The target is an HNH nuclease domain-containing protein from an unclassified Paenibacillus, possibly just one domain of it. The binding site combines a helical patch with neighbouring loops and the edge of a strand. The binder is a nanobody of 117 residues, and both chains are numbered sequentially. All structures and binding effects described here are computed, and none is measured in a laboratory.

Target sequence: MKKSCKYCGRYHDVTVVCASKPPRKKLGNTAAERFRSTSAWKKKSIEIRTRDKGLCQWCLRIVPVRYSFDVEVHHIIKLEADITKALDNSNLITLCKEHHIQADAYEIPIKELQTIVKGMAV

Starting nanobody: EVQLVESGGGLVQPGGSLRLSCAASGGISSDDNMGWFRQAPGKEREFVAAIFLSDGSTAYADSVKGRFTISADNSKNTAYLQMNSLKPEDTAVYYCAKWDIFGSPDWGQGTLVTVSS

The predicted pose of the binder on its target:
């Protein structure tokens, strides 16, 4: 069955994916956005911030030591990579905005962040 | 709005003691962290001590360990820094800070500690 295509305006078979059709967004990005709005995440975020004393954990381990209070909770293994670790204390760390950006870019290695969390009491 | 008021600074001889107080006008809660920072002339502000009210734990800079003790009295909304065995290198303006798990810290105006013979 052939129809006029709404993306390119040509007449082609409905089973053919038009090259001009924009790609669909991945469902994972939408799922990650919905996860971060949940009460479960908000409650877990408070727990992690409390564990981390409201301080960036990377700043505390560099030389010279810094104290940064402008902090967020970071997923060491990203939600898009493994949603099953989304609420695991071992996968969560408090970082300042600067180091959160660096961690997202893998400029701070995942292994280093995991080592920090493993070394925490409680 | 929280205001922090430090007191107890002054001039003291080497080997002497001072006790700093930091009163928080908005109160302190079990989610709060309190601490002391200091700044000597020409130097960056540096960490001295903290008390984490959620579990009562404390932290100290290596340069003051064994000499300084931080404590808090929740009924008075006040944190204290007991400074013993003071040295000339402890001379600085001492700032109280209060921060929670969500936001920017509140700072006091500072109290001058001078250690000199």
């Amino acid at each position: 069955m052939k129809k006029s295509c709404k993306y390119c305006g040509r007449y082609h078979d409905v089973t053919v994916v038009c090259a001009s059709k924009p790609p669909r967004k991945k469902l994972g990005n939408t799922a990650a956005e919905r996860f971060r709005s949940t009460s479960a995440w908000k409650k877990k975020s408070i727990e992690i911030r409390t564990r981390d004393k409201g301080l960036c954990q990377w700043c505390l381990r560099i030389v010279p030591v810094r104290y940064s209070f402008d902090v967020e909770v970071h997923h060491i293994i990203k939600l898009e990579a493994d949603i099953t670790k989304a609420l695991d204390n071992s996968n969560l760390i408090t970082l300042c905005k600067e180091h959160h950006i660096q961690a997202d870019a893998y400029e701070i290695p995942i292994k280093e962040l995991q080592t920090i969390v493993k070394g925490m009491a409680v | 709005e929280v205001q922090l008021v430090e007191s107890g600074g002054g001039l003291v001889q080497p080997g002497g003691s001072l006790r700093l107080s930091c009163a928080a006008s908005g109160g302190i809660s079990s989610d709060d962290n309190m601490g002391w920072f200091r700044q000597a002339p020409g130097k960056e502000r540096e960490f001295v001590a903290a008390i984490f009210l959620s579990d009562g734990s404390t932290a100290y800079a290596d340069s003051v360990k064994g000499r300084f003790t931080i404590s808090a009295d929740n009924s008075k909304n006040t944190a204290y820094l007991q400074m013993n065995s003071l040295k000339p290198e402890d001379t600085a303006v001492y700032y109280c800070a209060k921060w929670d798990i969500f936001g920017s810290p509140d700072w006091g105006q500072g109290t001058l500690v001078t250690v000199s013979s």

The target's helical patch presents Ile46, Arg49 and Thr50, its loops present Lys53, Gly54, Leu55, Tyr67, Phe69 and Asp70, and its strand presents Val71. The nanobody meets these with its three CDR loops and with framework residues Phe37 and Phe47. Below, mutated residues always belong to the binder, and the partners they touch belong to the target. The starting design serves as the current lead until a variant beats it.

The first variant is Asp55Leu/Ile101Asn. Asp55 in CDR2 forms a salt bridge with Lys53. Ile101 in CDR3 rests against Arg49 and the target's Gly54, and its backbone hydrogen-bonds to Arg49. One would expect this variant to bind more weakly than the current lead. It has no reliable modelled pose, and either the lost charge pair or the lost hydrophobic side chain could be responsible.

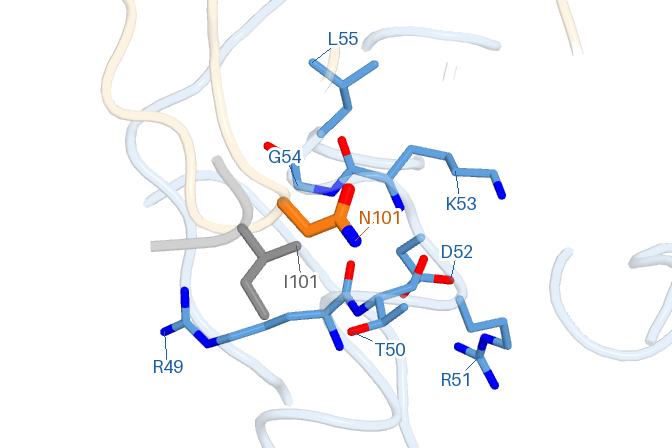
Ile101Asn laid onto the earlier design's pose near target Arg49 through Leu55, with the old side chain gray, the new one orange and target residues blue. In every panel, a dashed line is a polar contact in that particular model; the text counts only contacts that most of the models share.

Next is Trp99Tyr/Gly103Val, both in CDR3. Trp99 hydrogen-bonds to the Lys53 backbone and lies against the target's Leu55 and Phe69, while Gly103 grazes Phe69. The binder is predicted to underperform the current lead by a wide margin. Its placement is uncertain, but tyrosine may fail to reproduce the indole's reach, and valine may crowd the loop.

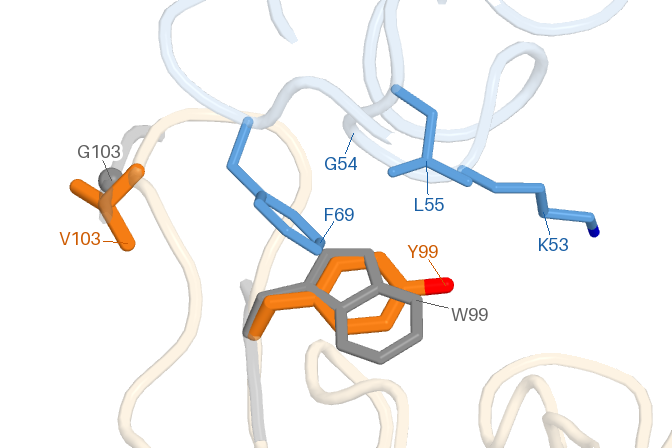
Trp99Tyr/Gly103Val laid onto the earlier design's pose, with target Lys53, Gly54, Leu55 and Phe69.

Asn33Arg/Ile101Leu changes Asn33 in CDR1, which hydrogen-bonds to the Lys53 backbone, and Ile101 beside Arg49. The computed result is a large loss in binding, without a dependable pose. Arginine is long and brings positive charge near a lysine, though the two mutations cannot be separated here.

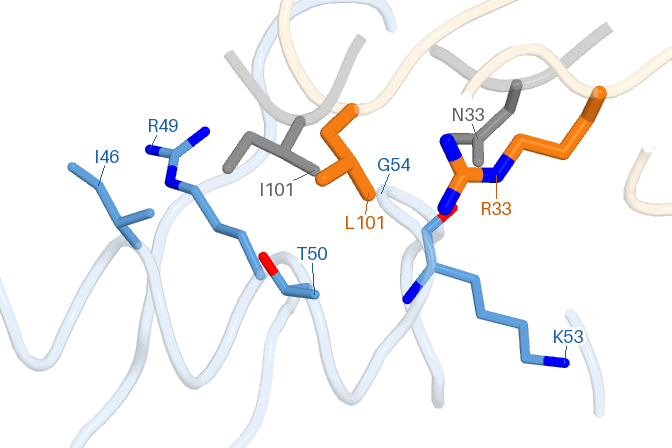
Asn33Arg/Ile101Leu with target Ile46, Arg49, Thr50, Lys53 and Gly54.

Ser104Gly alters a CDR3 residue that has no consistent target contact. One would expect tighter binding, and the variant becomes the current lead. Gly104 brushes Phe69, while Ile101 loses its contact with Gly54. Glycine permits backbone angles that serine disfavors, which may help the loop settle.

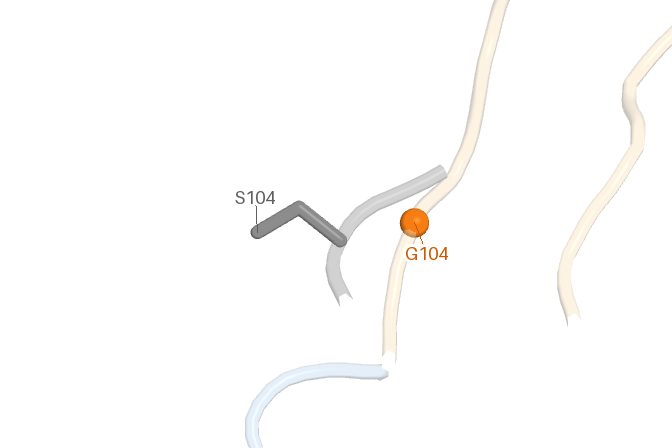
Ser104Gly, with no target residue near enough to draw.

In Ser54Leu/Phe102Met, the binder's Ser54 in CDR2 lightly touches Thr50 and Lys53, and Phe102 in CDR3 sits against Ile46 and Arg49. The variant is predicted to underperform the current lead. Leu54 only skims Thr50, and Met102 holds no lasting contact. A flexible chain probably covers the helix less well than a flat ring.

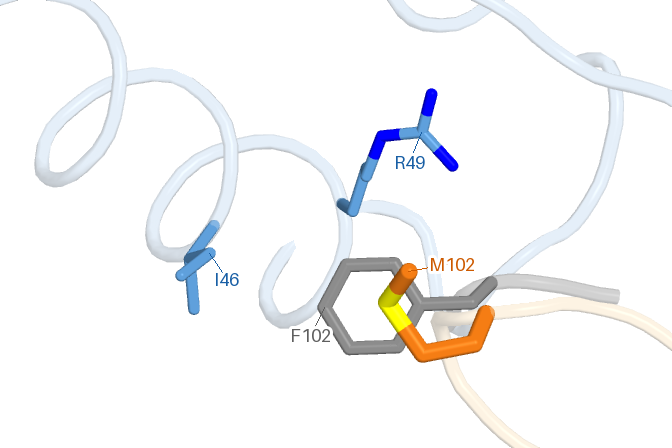
Phe102Met with target Ile46 and Arg49.

Gly103Ser adds a small side chain where glycine grazes Phe69. The computed result is a loss in binding relative to the current lead. Serine makes the same faint contact, so the contacts offer no explanation; the loop may need glycine's flexibility.

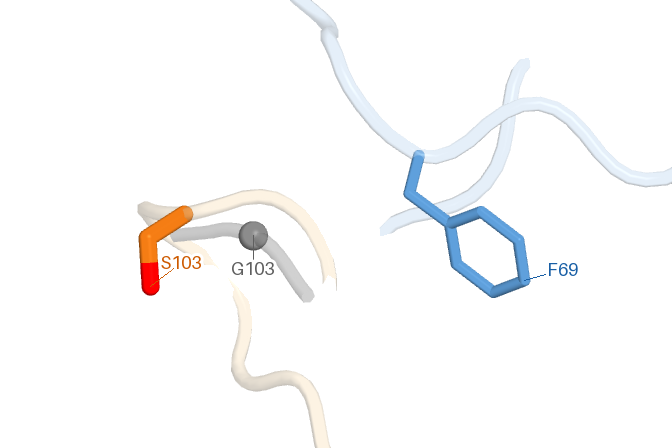
Gly103Ser with target Phe69.

Ser54Asn/Pro105Val changes Ser54, at the margin of Thr50 and Lys53, and Pro105, which lies against Phe69. One would expect this variant to bind more tightly, and both mutations carry forward into the current lead. Asn54 skims Thr50, Val105 keeps the Phe69 contact, and framework Trp107 now joins it there. Ile101 trades a contact with Ile46 for one with Gly54. Better hydrophobic coverage of Phe69 is a plausible reason, though neither mutation is tested alone.

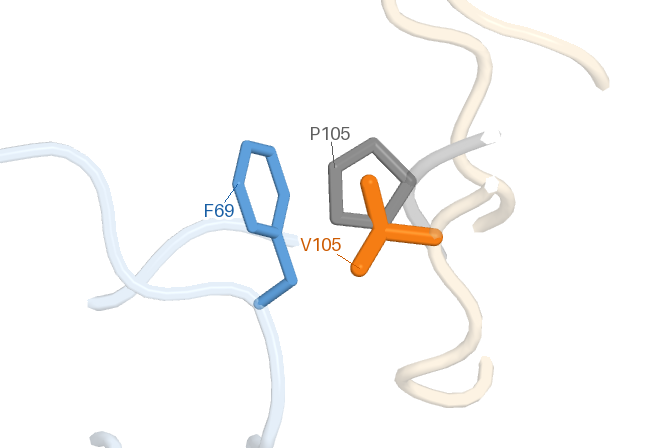
Pro105Val with target Phe69.

Ser57Thr modifies a CDR2 residue in slight contact with Lys53. The binder is predicted to perform like the current lead, which stays in place. Threonine touches Lys53 just as lightly, suggesting that its extra methyl group matters little.

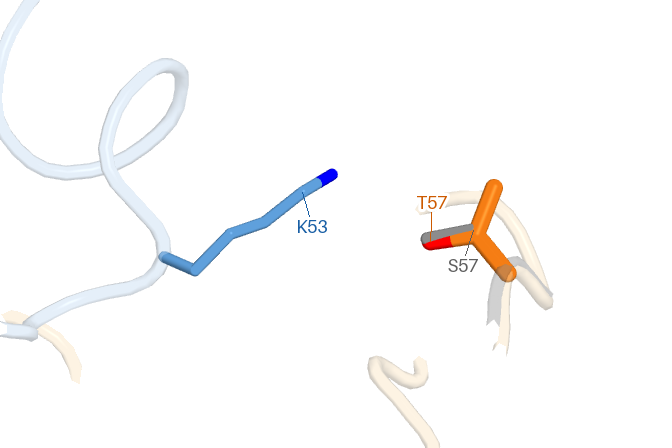
Ser57Thr with target Lys53.

Phe102Ser/Gly103Arg replaces the ring on Ile46 and Arg49 along with the glycine, which now skims Phe69, Asp70 and Val71. The computed result is a large loss in binding. Ser102 hardly reaches Arg49, Arg103 finds no stable partner despite the nearby Asp70, and Ile101 shifts from Gly54 to Ile46. Lost hydrophobic surface and added bulk could both contribute.

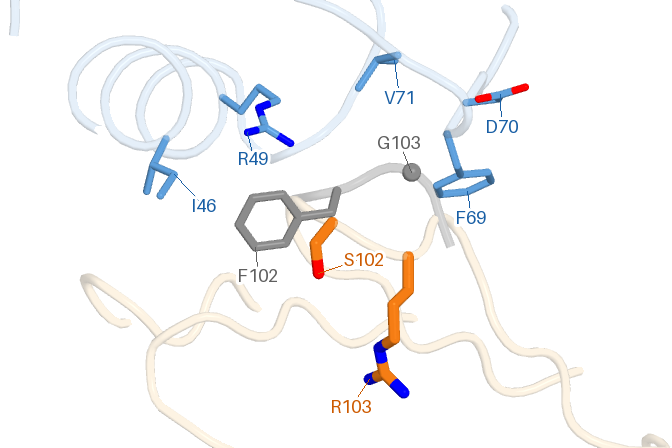
Phe102Ser/Gly103Arg with target Ile46, Arg49, Phe69, Asp70 and Val71.

Gly103Leu changes only the glycine beside Phe69, Asp70 and Val71. One would expect much weaker binding than for the current lead. Leucine makes no persistent contact, Ile101 leaves Gly54, and Trp107 leaves Phe69. A side chain here seems to disturb the seating of the wider loop.

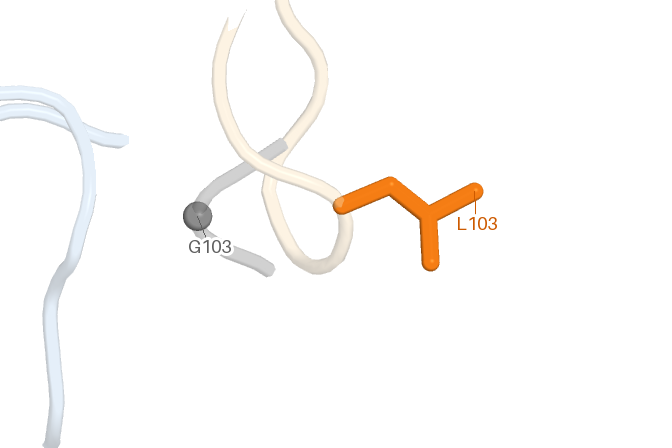
Gly103Leu with the old binder laid onto the new pose and no target residue near enough to draw.

Phe102Glu/Val105Asn puts polar residues in place of the ring on Ile46 and Arg49 and the valine on Phe69. The binder is predicted to fall far below the current lead. Glu102 only brushes Ile46 and Arg49, forming no salt bridge, while Asn105 stays against Phe69. The binder's Ala97 gains contact with Phe69, and Ile101 moves from Gly54 to Thr50. These new contacts apparently cannot make up for polar groups facing hydrophobic surfaces.

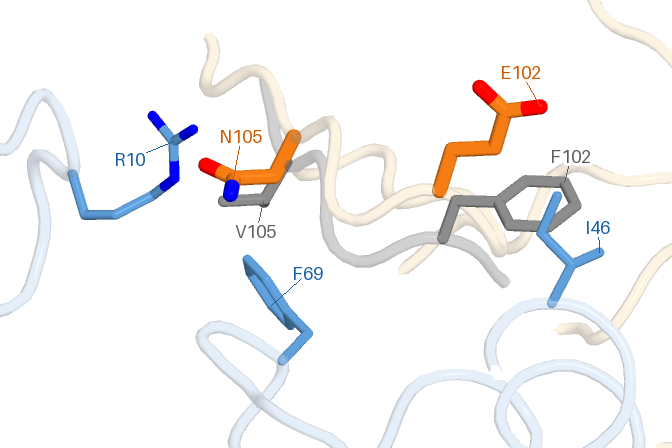
Phe102Glu/Val105Asn with the old binder laid onto the new pose, showing target Arg10, Ile46 and Phe69.

Phe102Met/Gly103Ala again changes the ring on Ile46 and Arg49 and the glycine along Phe69 to Val71. The computed result is a large drop in binding. Met102 retains only Arg49, Ala103 grazes only Phe69, and Ile101 loses Gly54. Even conservative replacements appear to fit this pair of positions poorly.

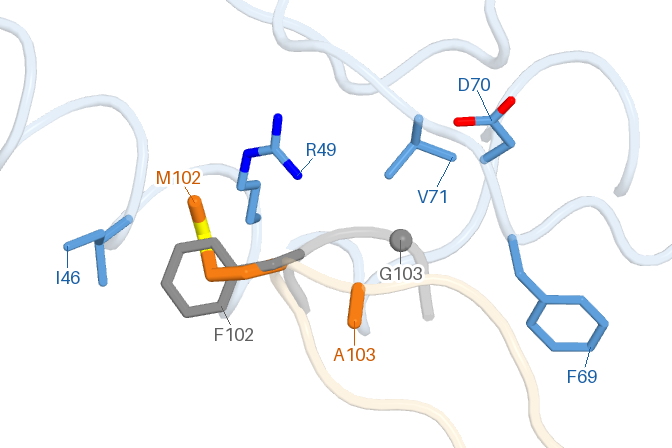
Phe102Met/Gly103Ala with target Ile46, Arg49, Phe69, Asp70 and Val71.

In Trp99Tyr/Ile101Tyr, the tryptophan spans the target's Lys53, Gly54, Leu55 and Phe69, and the isoleucine engages Arg49 and Gly54. One would expect far weaker binding. No trustworthy pose emerges, as with the earlier Trp99Tyr variant. This suggests a need for the indole, although both variants carry a second mutation.

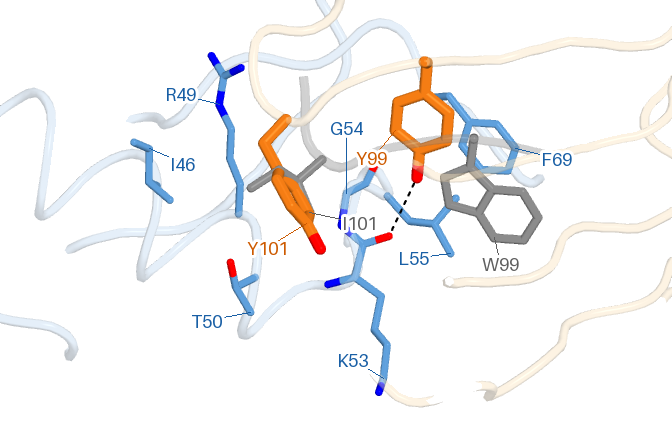
Trp99Tyr/Ile101Tyr with target Ile46, Arg49, Thr50, Lys53, Gly54, Leu55 and Phe69.

Asp31Thr/Asp100Thr removes two negative charges. Asp31 in CDR1 has no regular target contact, and Asp100 in CDR3 grazes Gly54. The binder is predicted to outperform the current lead and takes its place. The threonines add no contacts themselves, but Gly104 gains a backbone-to-backbone hydrogen bond with Phe69. Phe102 exchanges its packing against Arg49 for a backbone hydrogen bond to it, and Ile101 leaves Gly54. The benefit may come indirectly from a reseated CDR3, and cannot be assigned to either mutation.

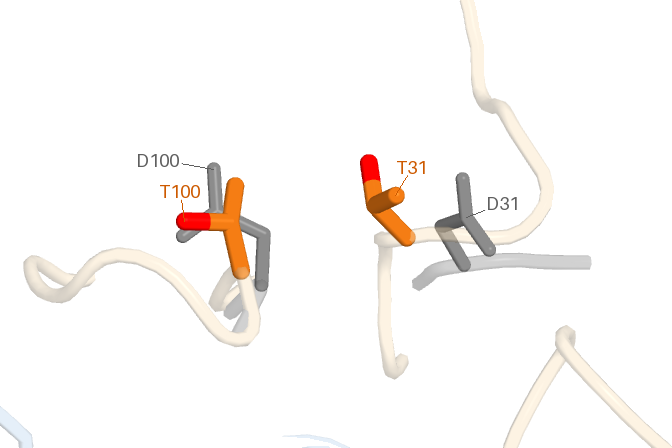
Asp31Thr/Asp100Thr, with no target residue near enough to draw.

Asn33Arg now appears alone, replacing the hydrogen-bond partner of the Lys53 backbone. The computed result is a large loss in binding, and the pose cannot be placed with confidence. This mutation is therefore damaging by itself, probably because a long, positive side chain cannot substitute for a short, neutral amide.

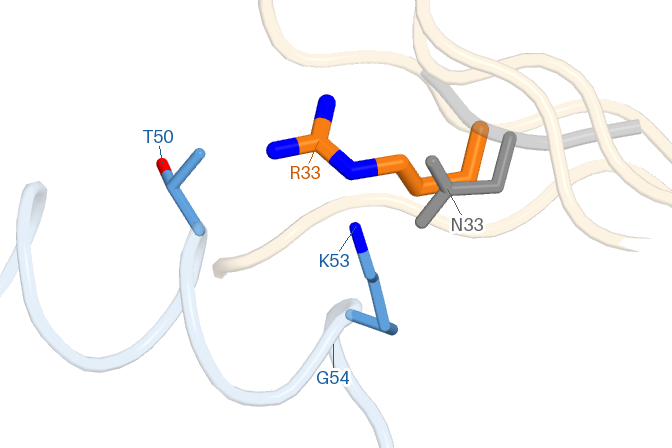
Asn33Arg with target Thr50, Lys53 and Gly54.

Phe52Ser/Ile101Lys changes Phe52 in CDR2, which lies along Lys53, and Ile101, which packs against and hydrogen-bonds to Arg49. One would expect much weaker binding. The pose is again unreliable. Serine presumably leaves the lysine's hydrocarbon stem uncovered, while Lys101 may be repelled by Arg49.

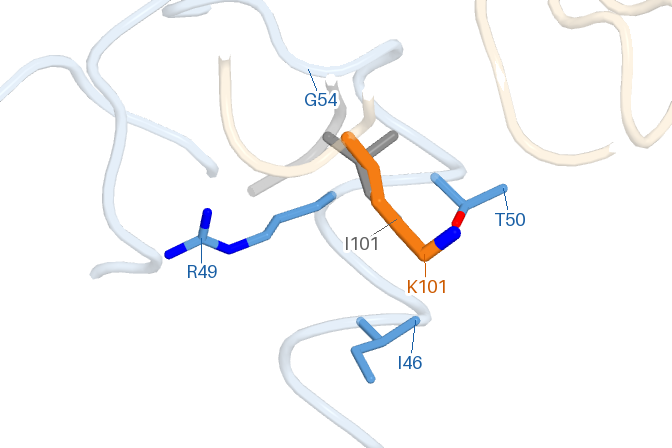
Ile101Lys with target Ile46, Arg49, Thr50 and Gly54.

Ile101Leu/Phe102Tyr alters two residues whose backbones hydrogen-bond to Arg49 and whose side chains meet Arg49 and Ile46, respectively. The binder is predicted to underperform the current lead badly. Leu101 keeps its contacts and adds Thr50, and the binder's Ser57 gains a hydrogen bond to Lys53. Tyr102 stays on Ile46 but loses the bond to Arg49. That loss may matter, though the contacts hardly account for so large a drop.

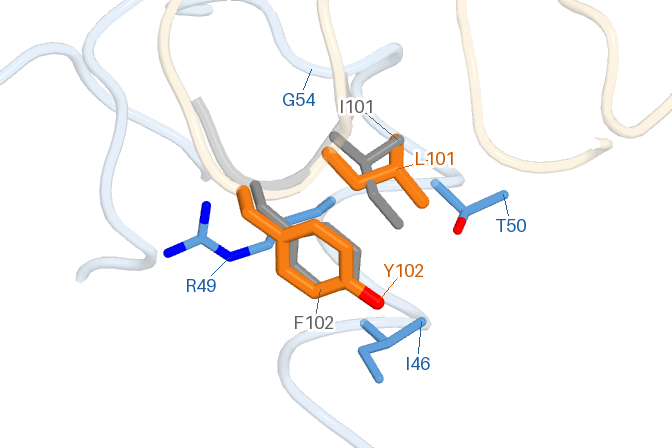
Ile101Leu/Phe102Tyr with target Ile46, Arg49, Thr50 and Gly54.

In Asn54Pro/Val105Phe, the asparagine now sits firmly against Thr50 and the valine against Phe69. The computed result is a large loss in binding. Pro54 only skims Thr50, Phe105 still meets Phe69, and Ser57 gains a hydrogen bond to Lys53. Proline may strain CDR2, or the larger ring may crowd the interface.

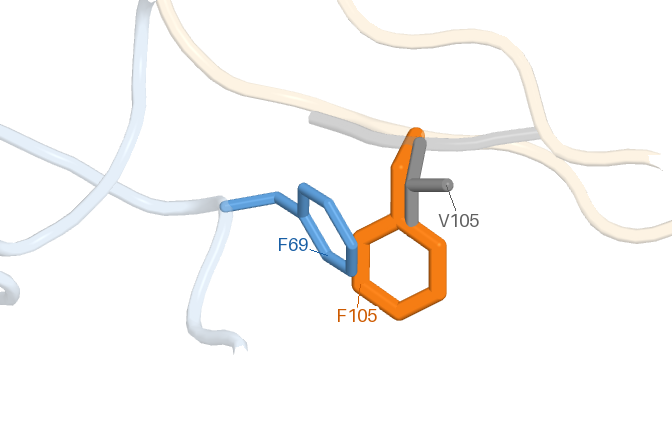
Val105Phe with target Phe69.

The best design overall carries Asp31Thr/Ser54Asn/Asp100Thr/Ser104Gly/Pro105Val. It is predicted to bind far better than the start, and its interface is modelled with confidence.

Final nanobody: EVQLVESGGGLVQPGGSLRLSCAASGGISSTDNMGWFRQAPGKEREFVAAIFLNDGSTAYADSVKGRFTISADNSKNTAYLQMNSLKPEDTAVYYCAKWTIFGGVDWGQGTLVTVSS

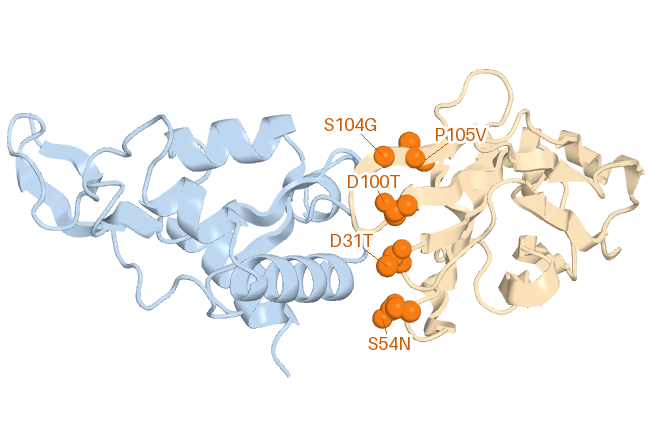
The whole final complex, with the target pale blue, the binder pale orange and side chains that differ from the start as orange spheres.

For this target, the predictions favor a binder that pairs backbone hydrogen bonds with close hydrophobic packing. Around the target's Lys53, they favor a short amide at binder position 33 and tryptophan at 99, both bonding to its backbone, with Phe52 alongside. On the helix, they favor Ile101 against Arg49 and Phe102 against Ile46, with both backbones bonding to Arg49, and Asn54 against Thr50. The target's Tyr67 and Phe69 suit the aromatic framework residues Phe37, Phe47 and Trp107, with a compact Val105 also on Phe69. Glycines at 103 and 104 and threonines at 31 and 100 appear to help CDR3 seat itself.

The clearest things to avoid are a side chain at 103 and arginine at 33. Every variant that replaces Phe52, Trp99, Ile101 or Phe102 is also predicted to bind worse, as are those losing the binder's Asp55, putting proline at 54, or putting asparagine or phenylalanine at 105. That evidence is less direct, because those mutations all come in pairs.